The target is holo-[acyl-carrier-protein] synthase from Bacillota: MIVGIGCDIIEIERIARAIKRESFIRRVFTAEEAAYCQRRGQQAAASFAARFAAKEAVLKALGTGLREGSLQEIAVDNDGLGKPLVQLSGHFAMLAKQLGVKNIQISLSHSRELATAYVIMEDDK

The starting binder is a nanobody (VHH): DVQLVESGGGLVQAGGSLRLSCAASGFTVDDYLMYWGRQAPGKGREWVSGILKGSDETAYASSVKGRFTISRDNAKNTLYLQMNNLKPEDTALYYCARVDVSRRRGVTYYWGQGTQVTVSS

This is the structural model for those sequences.
């Protein structure tokens, strides 16, 4: 069954401005996420924006907001085929386990101006 | 009424150990997700460790993994944090929390008042 669903949409320009500050990058993204996005060249801001939207969508799917956690505890990774995957750690992983979450599916997309993410959290029923 | 009272803090030399206790009243600790958190001077609150309700499954922040152990004693209705190999950066106010998790109601936290841990170098 679906345990939670979340989506988020964000202006790429807002993220483009925020990532000029190294402290914002370190606070929000893992080193692996930042390296991936920075290698995207002209698509770097869009890639960062999509990952930021994914983290927000995960928080909405959990129903908790950020609270005492870090957005680095919600990491977007890619499998061998380039498909985005969510990796939870820290207290967000504990909350997901307590809710019975067994699987997290995400989809990322962007246009020239906007990035979006969709998240579905499922149990094993 | 839900109450959480932390104890066992103090001053300790680097490399030393402390065991923190969180005495709970008004509820059964085994029925809830339970957390330890900490707050260093001038910094935000940081999650340290958690233990799932009705289970021995635990998790730790990367900064304390391998050094800290969370546990509970259901007979005493008490949560523990064993802290080994303490470092100056572990200096903080440590507090426990009951975490109510519901698919319908979301997440609610009940925090204790904390116990101070100071690690000298």
């Amino acid at each position: 069954m679906i345990v939670g669903i979340g989506c988020d949409i964000i202006e790429i320009e807002r993220i483009a401005r925020a990532i000029k500050r190294e402290s914002f990058i370190r606070r929000v993204f893992t080193a692996e996420e930042a390296a991936y996005c920075q290698r995207r060249g002209q698509q770097a801001a869009a890639s960062f924006a999509a990952r930021f939207a994914a983290k927000e969508a995960v928080l909405k799917a959990l129903g908790t907001g950020l609270r005492e956690g870090s957005l680095q505890e919600i990491a977007v990774d890619n499998d061998g085929l380039g498909k985005p995957l969510v990796q939870l750690s820290g207290h967000f992983a504990m909350l997901a386990k307590q809710l019975g979450v067994k699987n997290i599916q995400i989809s990322l997309s962007h246009s020239r101006e906007l990035a979006t993410a969709y998240v579905i959290m499922e149990d094993d029923k | 009424d839900v109450q959480l009272v932390e104890s066992g803090g103090g001053l300790v030399q680097a490399g030393g150990s402390l065991r923190l206790s969180c005495a709970a009243s008004g509820f059964t600790v085994d029925d809830y997700l339970m957390y330890w958190g900490r707050q260093a001077p001038g910094k935000g609150r940081e999650w340290v460790s958690g233990i799932l309700k009705g289970s021995d499954e635990t998790a730790y922040a990367s900064s304390v993994k391998g050094r800290f152990t969370i546990s509970r004693d259901n007979a005493k209705n008490t949560l523990y944090l064993q802290m080994n190999n303490l470092k100056p950066e572990d200096t903080a106010l440590y507090y426990c929390a009951r975490v109510d998790v519901s698919r319908r109601r979301g997440v609610t936290y009940y925090w204790g008042q904390g116990t101070q841990v100071t690690v000298s170098s």

The site centres on a target helix carrying H91, M94, L95, K97, Q98 and L99. Around it lie the target loop from G63 to E68, the strand residue V3, and D123 near the C terminus. Numbering is sequential along each chain and follows no antibody scheme. All structures and binding outcomes here are computed predictions, with no experiment behind them.

## Mutant 1: T58K, V101I, V107T

In the starting binder, CDR2 residue T58 only grazes target M94. In CDR3, V101 rests on target Q98 and L99, and V107 on target T64 and L95. The predicted effect of the three mutations on binding is neutral, so the start remains the working design. K58 stays peripheral, I101 adds target L95, and T107 trades L95 for a backbone hydrogen bond with target G63. These changes may offset one another.

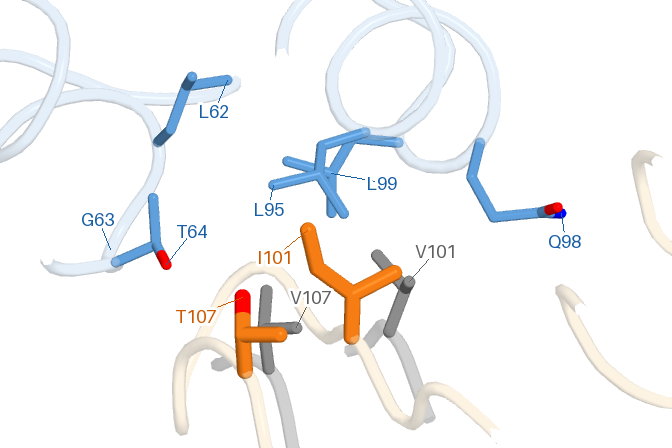
V101I and V107T near target G63, T64, L95, Q98 and L99, with old side chains gray, new ones orange and target residues blue. In every panel, a dashed line is a polar contact in that particular model; only those that persist from model to model count as bonds in the text.

## Mutant 2: A59L

The small CDR2 residue A59 sits against target M94. With leucine here, predicted affinity improves over the working design, and A59L is carried forward. L59 reaches target K97, whose long aliphatic stem plausibly suits a larger nonpolar partner. Neighbours adjust too: binder W47 takes up target M94 as binder L52 leaves it, and binder Y35 gains a hydrogen bond to target E68.

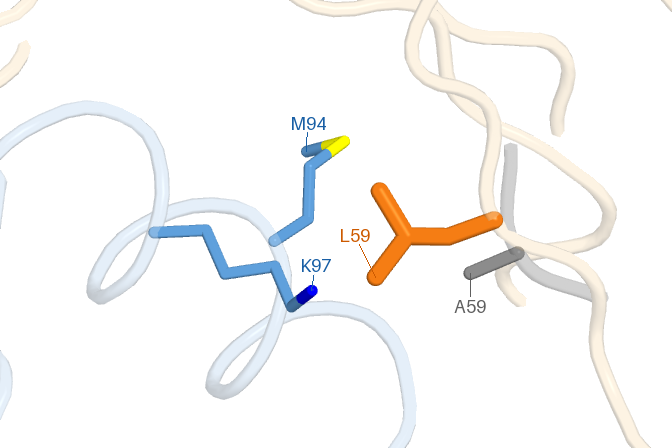
A59L beside target M94 and K97.

## Mutant 3: E57D, L59A, V107I

Binder E57 forms a salt bridge with target K97, L59 lies along the same lysine, and V107 meets target T64. The modelled outcome is a loss of binding. D57 no longer makes the bridge and A59 falls back onto target M94, while I107 adds target L95. Releasing K97 is a likely cause, particularly as L59A undoes the previous gain, but the individual costs are not separated.

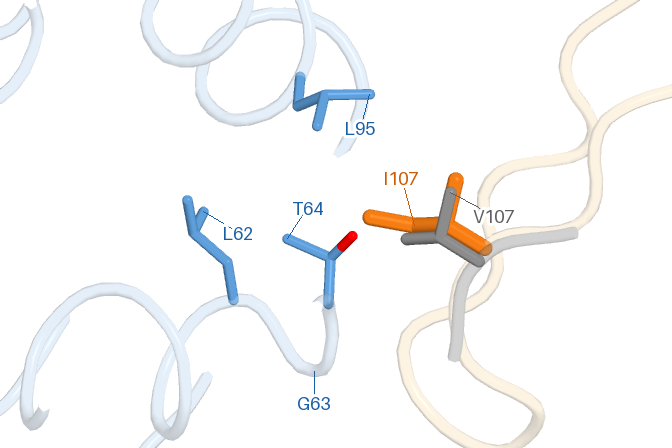
V107I with target L62, G63, T64 and L95.

## Mutant 4: V107T

Binder V107, which contacts target T64, now changes to threonine on its own. V107T is expected to leave binding as is, and it is not kept. The similarly shaped but more polar side chain only brushes target G63 and T64, suggesting that valine's packing contributes little in this design.

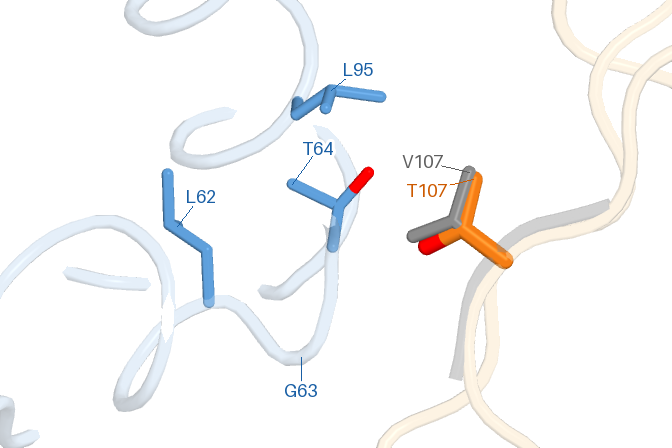
V107T among target L62, G63, T64 and L95.

## Mutant 5: G106D

CDR3 residue G106 makes only glancing contact with target G63. The computed effect of G106D is neutral, and glycine stays. The aspartate finds no stable partner. Binder R105 gains hydrogen bonds to the backbone of target V3 and A61, while binder Y35 and Y95 lose theirs to target E68, which may amount to an even trade.

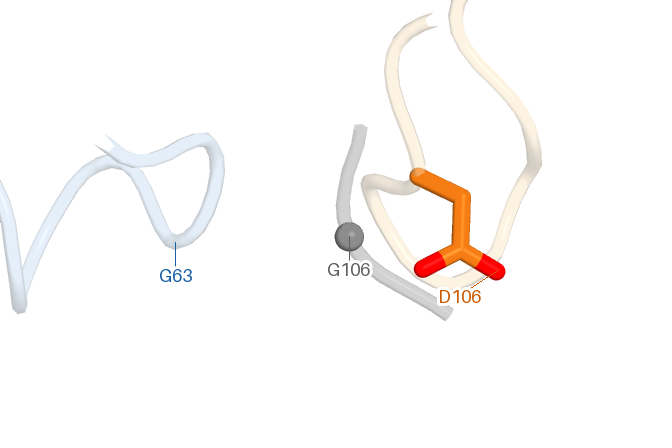
G106D next to target G63.

## Mutant 6: E57Y

This mutation replaces the binder glutamate that pairs with target K97. Predicted affinity diminishes versus the working design. Y57 lies against target M94 and K97, but the salt bridge is gone and binder L59 shifts from K97 to M94. A neutral ring appears to be a poor substitute for a negative charge facing this lysine.

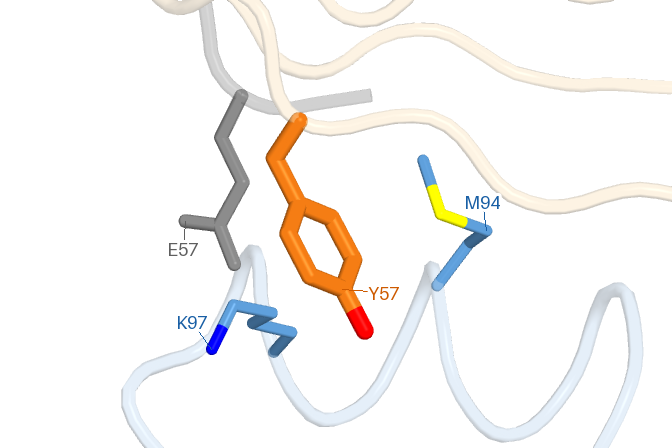
E57Y with target M94 and K97.

## Mutant 7: R103Y

CDR3 residue R103 touches target V3, hydrogen bonds to the backbone of target L99 and forms a salt bridge with target D123. The predicted outcome of R103Y is a loss of binding. Tyrosine preserves the V3 contact and the backbone bond, but it cannot pair charges with D123. That probably explains the drop, along with looser binder contacts at target E68 and H91.

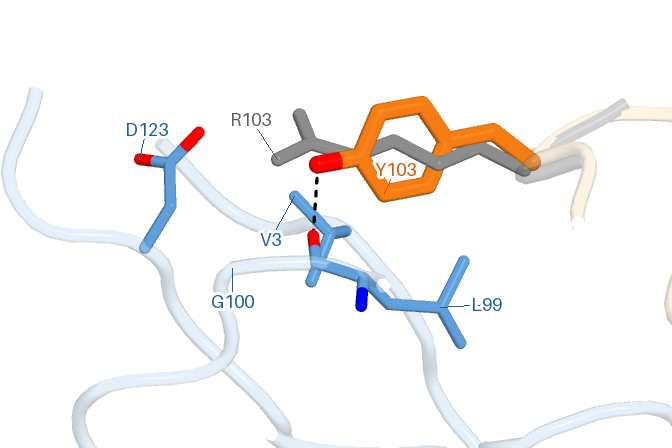
R103Y among target V3, L99, G100 and D123.

## Mutant 8: L59K

Binder L59 leans on target K97. L59K is expected to weaken binding, so leucine stays. The new lysine settles on target A93 and M94 instead, and binder R45 loses its salt bridge with target E68. Repulsion between the two lysines is a reasonable explanation. Like alanine, lysine at this position fails to cover K97.

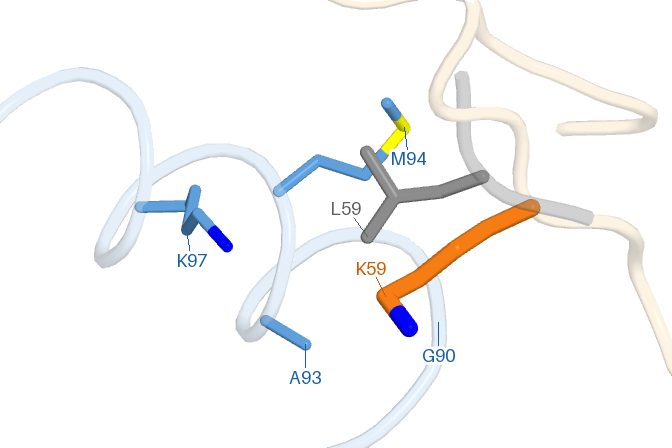
L59K near target G90, A93, M94 and K97.

## Mutant 9: Y35N

CDR1 residue Y35 contacts target E68, H91 and M94, and hydrogen bonds to E68. The modelled effect of Y35N is neutral, and it is not adopted. Asparagine keeps that bond and the M94 contact, while binder W47 gains a backbone hydrogen bond with E68. Such adjustments may compensate for the missing ring.

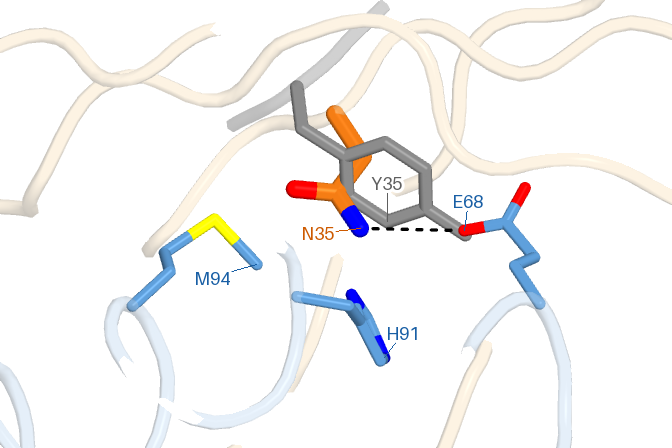
Y35N with target E68, H91 and M94.

## Mutant 10: V99T

Binder V99, in CDR3, is only just in reach of target L95. With V99T, computed affinity improves, and the mutation joins the working design. Threonine is equally marginal against L95, so its own contacts do not explain the gain. The benefit may be indirect: binder V107 gains a backbone hydrogen bond with target G63, binder L59 adds target M94, and binder Y95 closes against target E68.

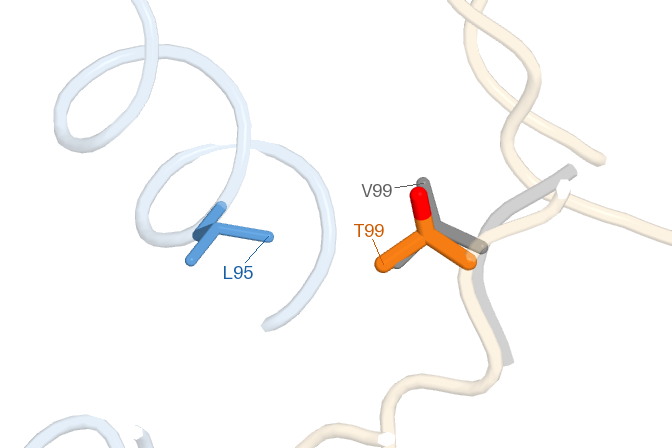
V99T beside target L95.

## Mutant 11: Y35L, G50K, G106K

Binder Y35 spans target E68, H91 and M94, while binder G50 and G106 skim target M94 and G63 respectively. The predicted outcome is a large loss of binding. The complex cannot be placed reliably, so there are no new contacts to interpret. A lysine at position 50 might crowd the target helix, but any of the mutations could contribute.

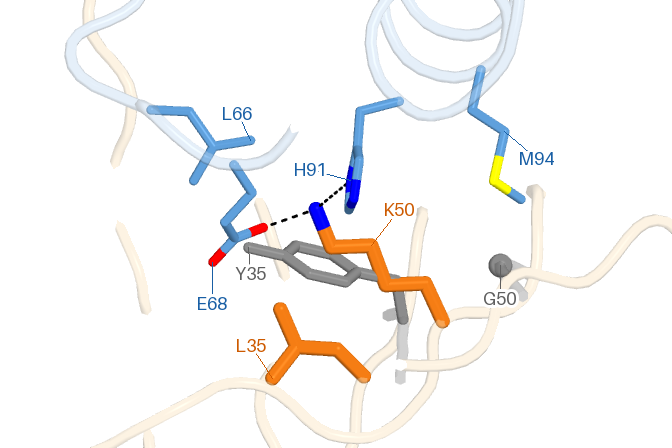
Y35L and G50K near target L66, E68, H91 and M94.

## Mutant 12: L33H

CDR1 residue L33 nestles against target M94 and Q98. L33H is expected to weaken binding sharply. Histidine keeps Q98 but loses M94. Although binder T99 gains a hydrogen bond to Q98, binder L52 loses its packing there and K53 its backbone hydrogen bond. A flat, polar ring seems to fit this helix face much less well than leucine.

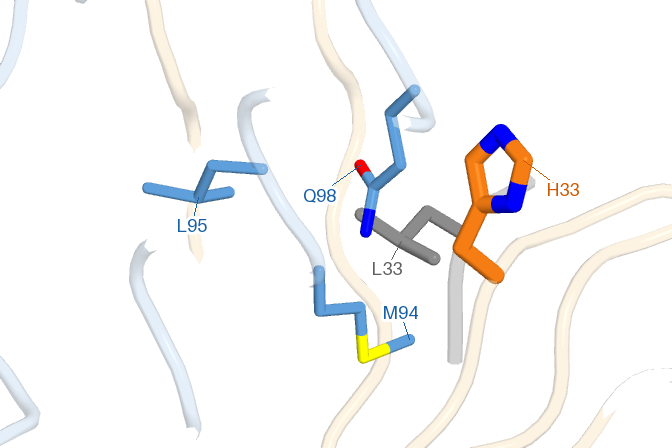
L33H with target M94, L95 and Q98.

## Mutant 13: L52R

CDR2 residue L52 presses against target Q98. The predicted effect of L52R is strongly detrimental. Arginine moves to target M94 and K97 and bonds to the K97 backbone. Meanwhile binder Y35 loses target H91 and M94, and binder L59 loses K97. The long, charged side chain probably disturbs more packing than its new hydrogen bond repays.

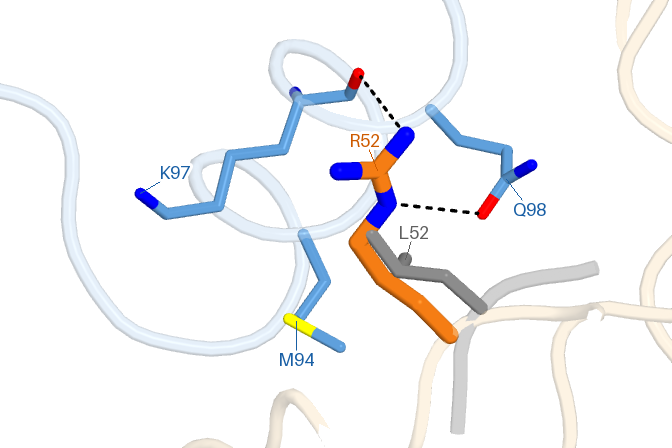
L52R beside target M94, K97 and Q98.

## Mutant 14: D30S, Y35F, G106D

Binder D30 has no lasting target contact, Y35 touches target H91 and M94 and hydrogen bonds to target E68, and G106 grazes target G63. Predicted affinity improves over the working design, and all three mutations are carried forward. F35 keeps the ring contacts without the hydroxyl, D106 now rests on G63, and S30 remains unengaged. No single mutation can take the credit, and G106D alone is neutral in an earlier background. The hydrogen bond from position 35 does appear dispensable.

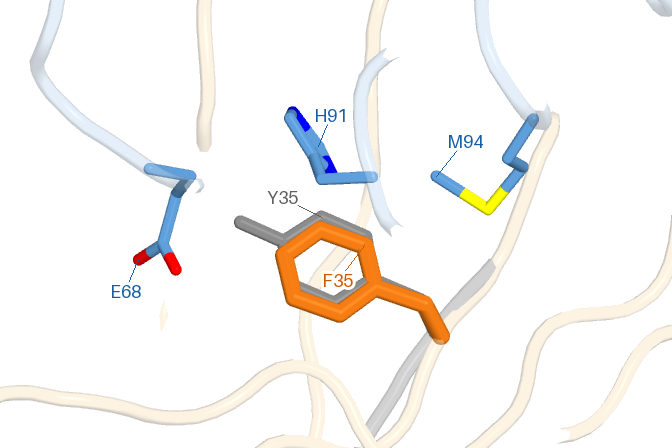
Y35F among target E68, H91 and M94.

## Mutant 15: G50I, L52E, V107E

Binder G50 lies at the edge of target M94, L52 covers target K97 and Q98, and V107 meets target G63 and T64, with a backbone hydrogen bond to G63. The computed outcome is a severe loss of binding, with no trustworthy bound arrangement. Added bulk at position 50 and charges at two nonpolar positions are all plausible causes, and this mutant cannot distinguish them.

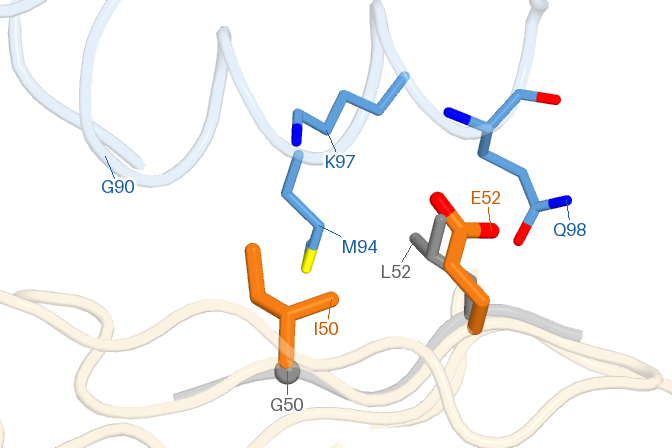
L52E and G50I laid onto the earlier design's pose, near target G90, M94, K97 and Q98.

## Mutant 16: D31S, V107T, T108S

Binder D31 and T108 have no consistent target partners, while V107 holds target G63 and T64. These mutations are expected to leave binding as is, and the working design is unchanged. Neither serine engages the target. T107 keeps the backbone pairing and adds a hydrogen bond to the G63 backbone, yet valine and threonine again look interchangeable, perhaps because the hydroxyl must give up water to make that bond.

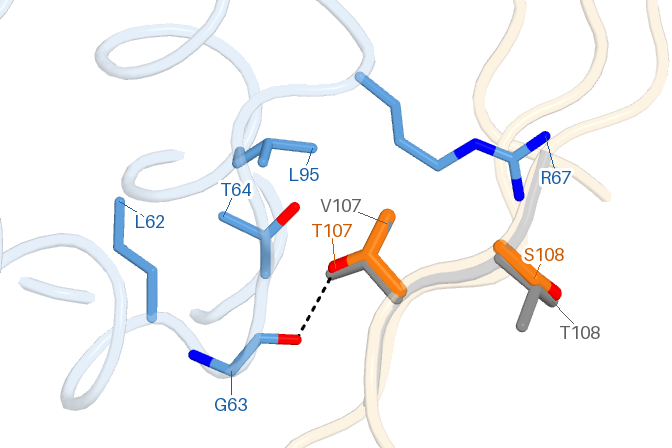
V107T and T108S near target L62, G63, T64, R67 and L95.

## Mutant 17: L52G

This mutation removes the binder side chain that covers target K97 and Q98. The modelled effect on binding is strongly detrimental. G52 scarcely reaches target M94, binder F35 and W47 both lose M94, and binder L59 loses K97. Together with L52R, this suggests that leucine's size and nonpolar surface support the surrounding packing.

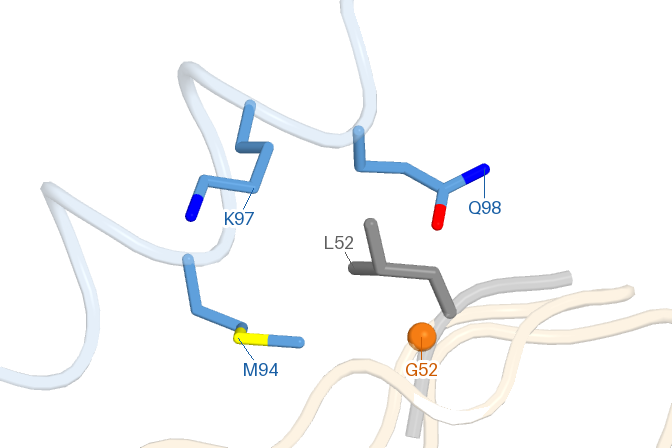
L52G with target M94, K97 and Q98.

## Mutant 18: V101F, V107H, Y109N

In CDR3, V101 contacts target Q98 and L99, V107 pairs with the backbone of target G63, and Y109 spans target R67, E68 and H91, hydrogen bonding to H91. Predicted affinity falls far below that of the working design. F101 trades Q98 for target L95, H107 bonds to target T64 but loses G63, and N109 retains only E68. Binder F35 and Y95 also release E68. A weaker hold on the target loop is the likely cost, though it cannot be assigned to one mutation.

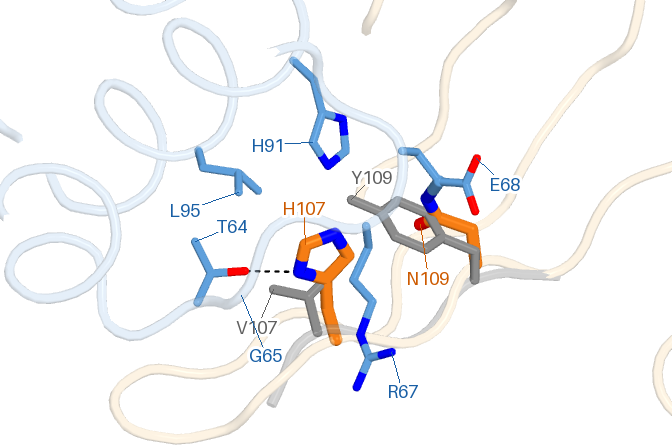
V107H and Y109N near target T64, R67, E68 and H91, with the old binder laid onto the new pose.

## The resulting design

The best design is mutant 14, which carries D30S, Y35F, A59L, V99T and G106D. It is predicted to bind far better than the start, with a confidently modelled interface.

Its sequence is: DVQLVESGGGLVQAGGSLRLSCAASGFTVSDYLMFWGRQAPGKGREWVSGILKGSDETLYASSVKGRFTISRDNAKNTLYLQMNNLKPEDTALYYCARTDVSRRRDVTYYWGQGTQVTVSS

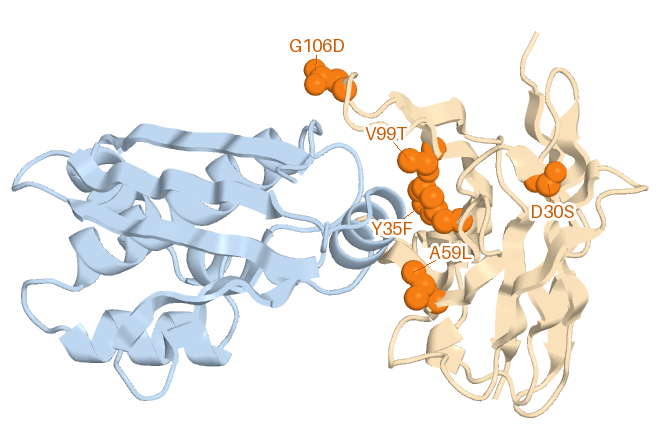
The whole final complex, with the target pale blue, the binder pale orange and side chains that differ from the start as orange spheres.

The predictions favor a nonpolar patch over target M94, K97 and Q98, built from leucines at binder positions 33, 52 and 59 alongside W47. Positions 33 and 52 are the most sensitive to the single mutations tried. Around that patch they favor complementary charges, with binder E57 facing target K97 and binder R103 facing target D123.

In the final model, binder R45, Y95 and W111 hold target E68, and binder Y109 links that loop to target H91, although none is tested alone. Position 35 accepts phenylalanine, tyrosine or asparagine, and position 107 suits a small branched residue, valine or threonine. Threonine is preferred to valine at binder position 99 despite little direct contact.

The predictions argue against histidine at 33, arginine or glycine at 52, alanine or lysine at 59, and exchanging the charge at 57 or 103 for tyrosine. Glycine is the cautious choice at 50, since both mutants that enlarge it lose a reliable fit, though each carries other mutations. Overall, the predictions favor preserving packing on the target helix and these charge pairs over adding hydrogen bonds.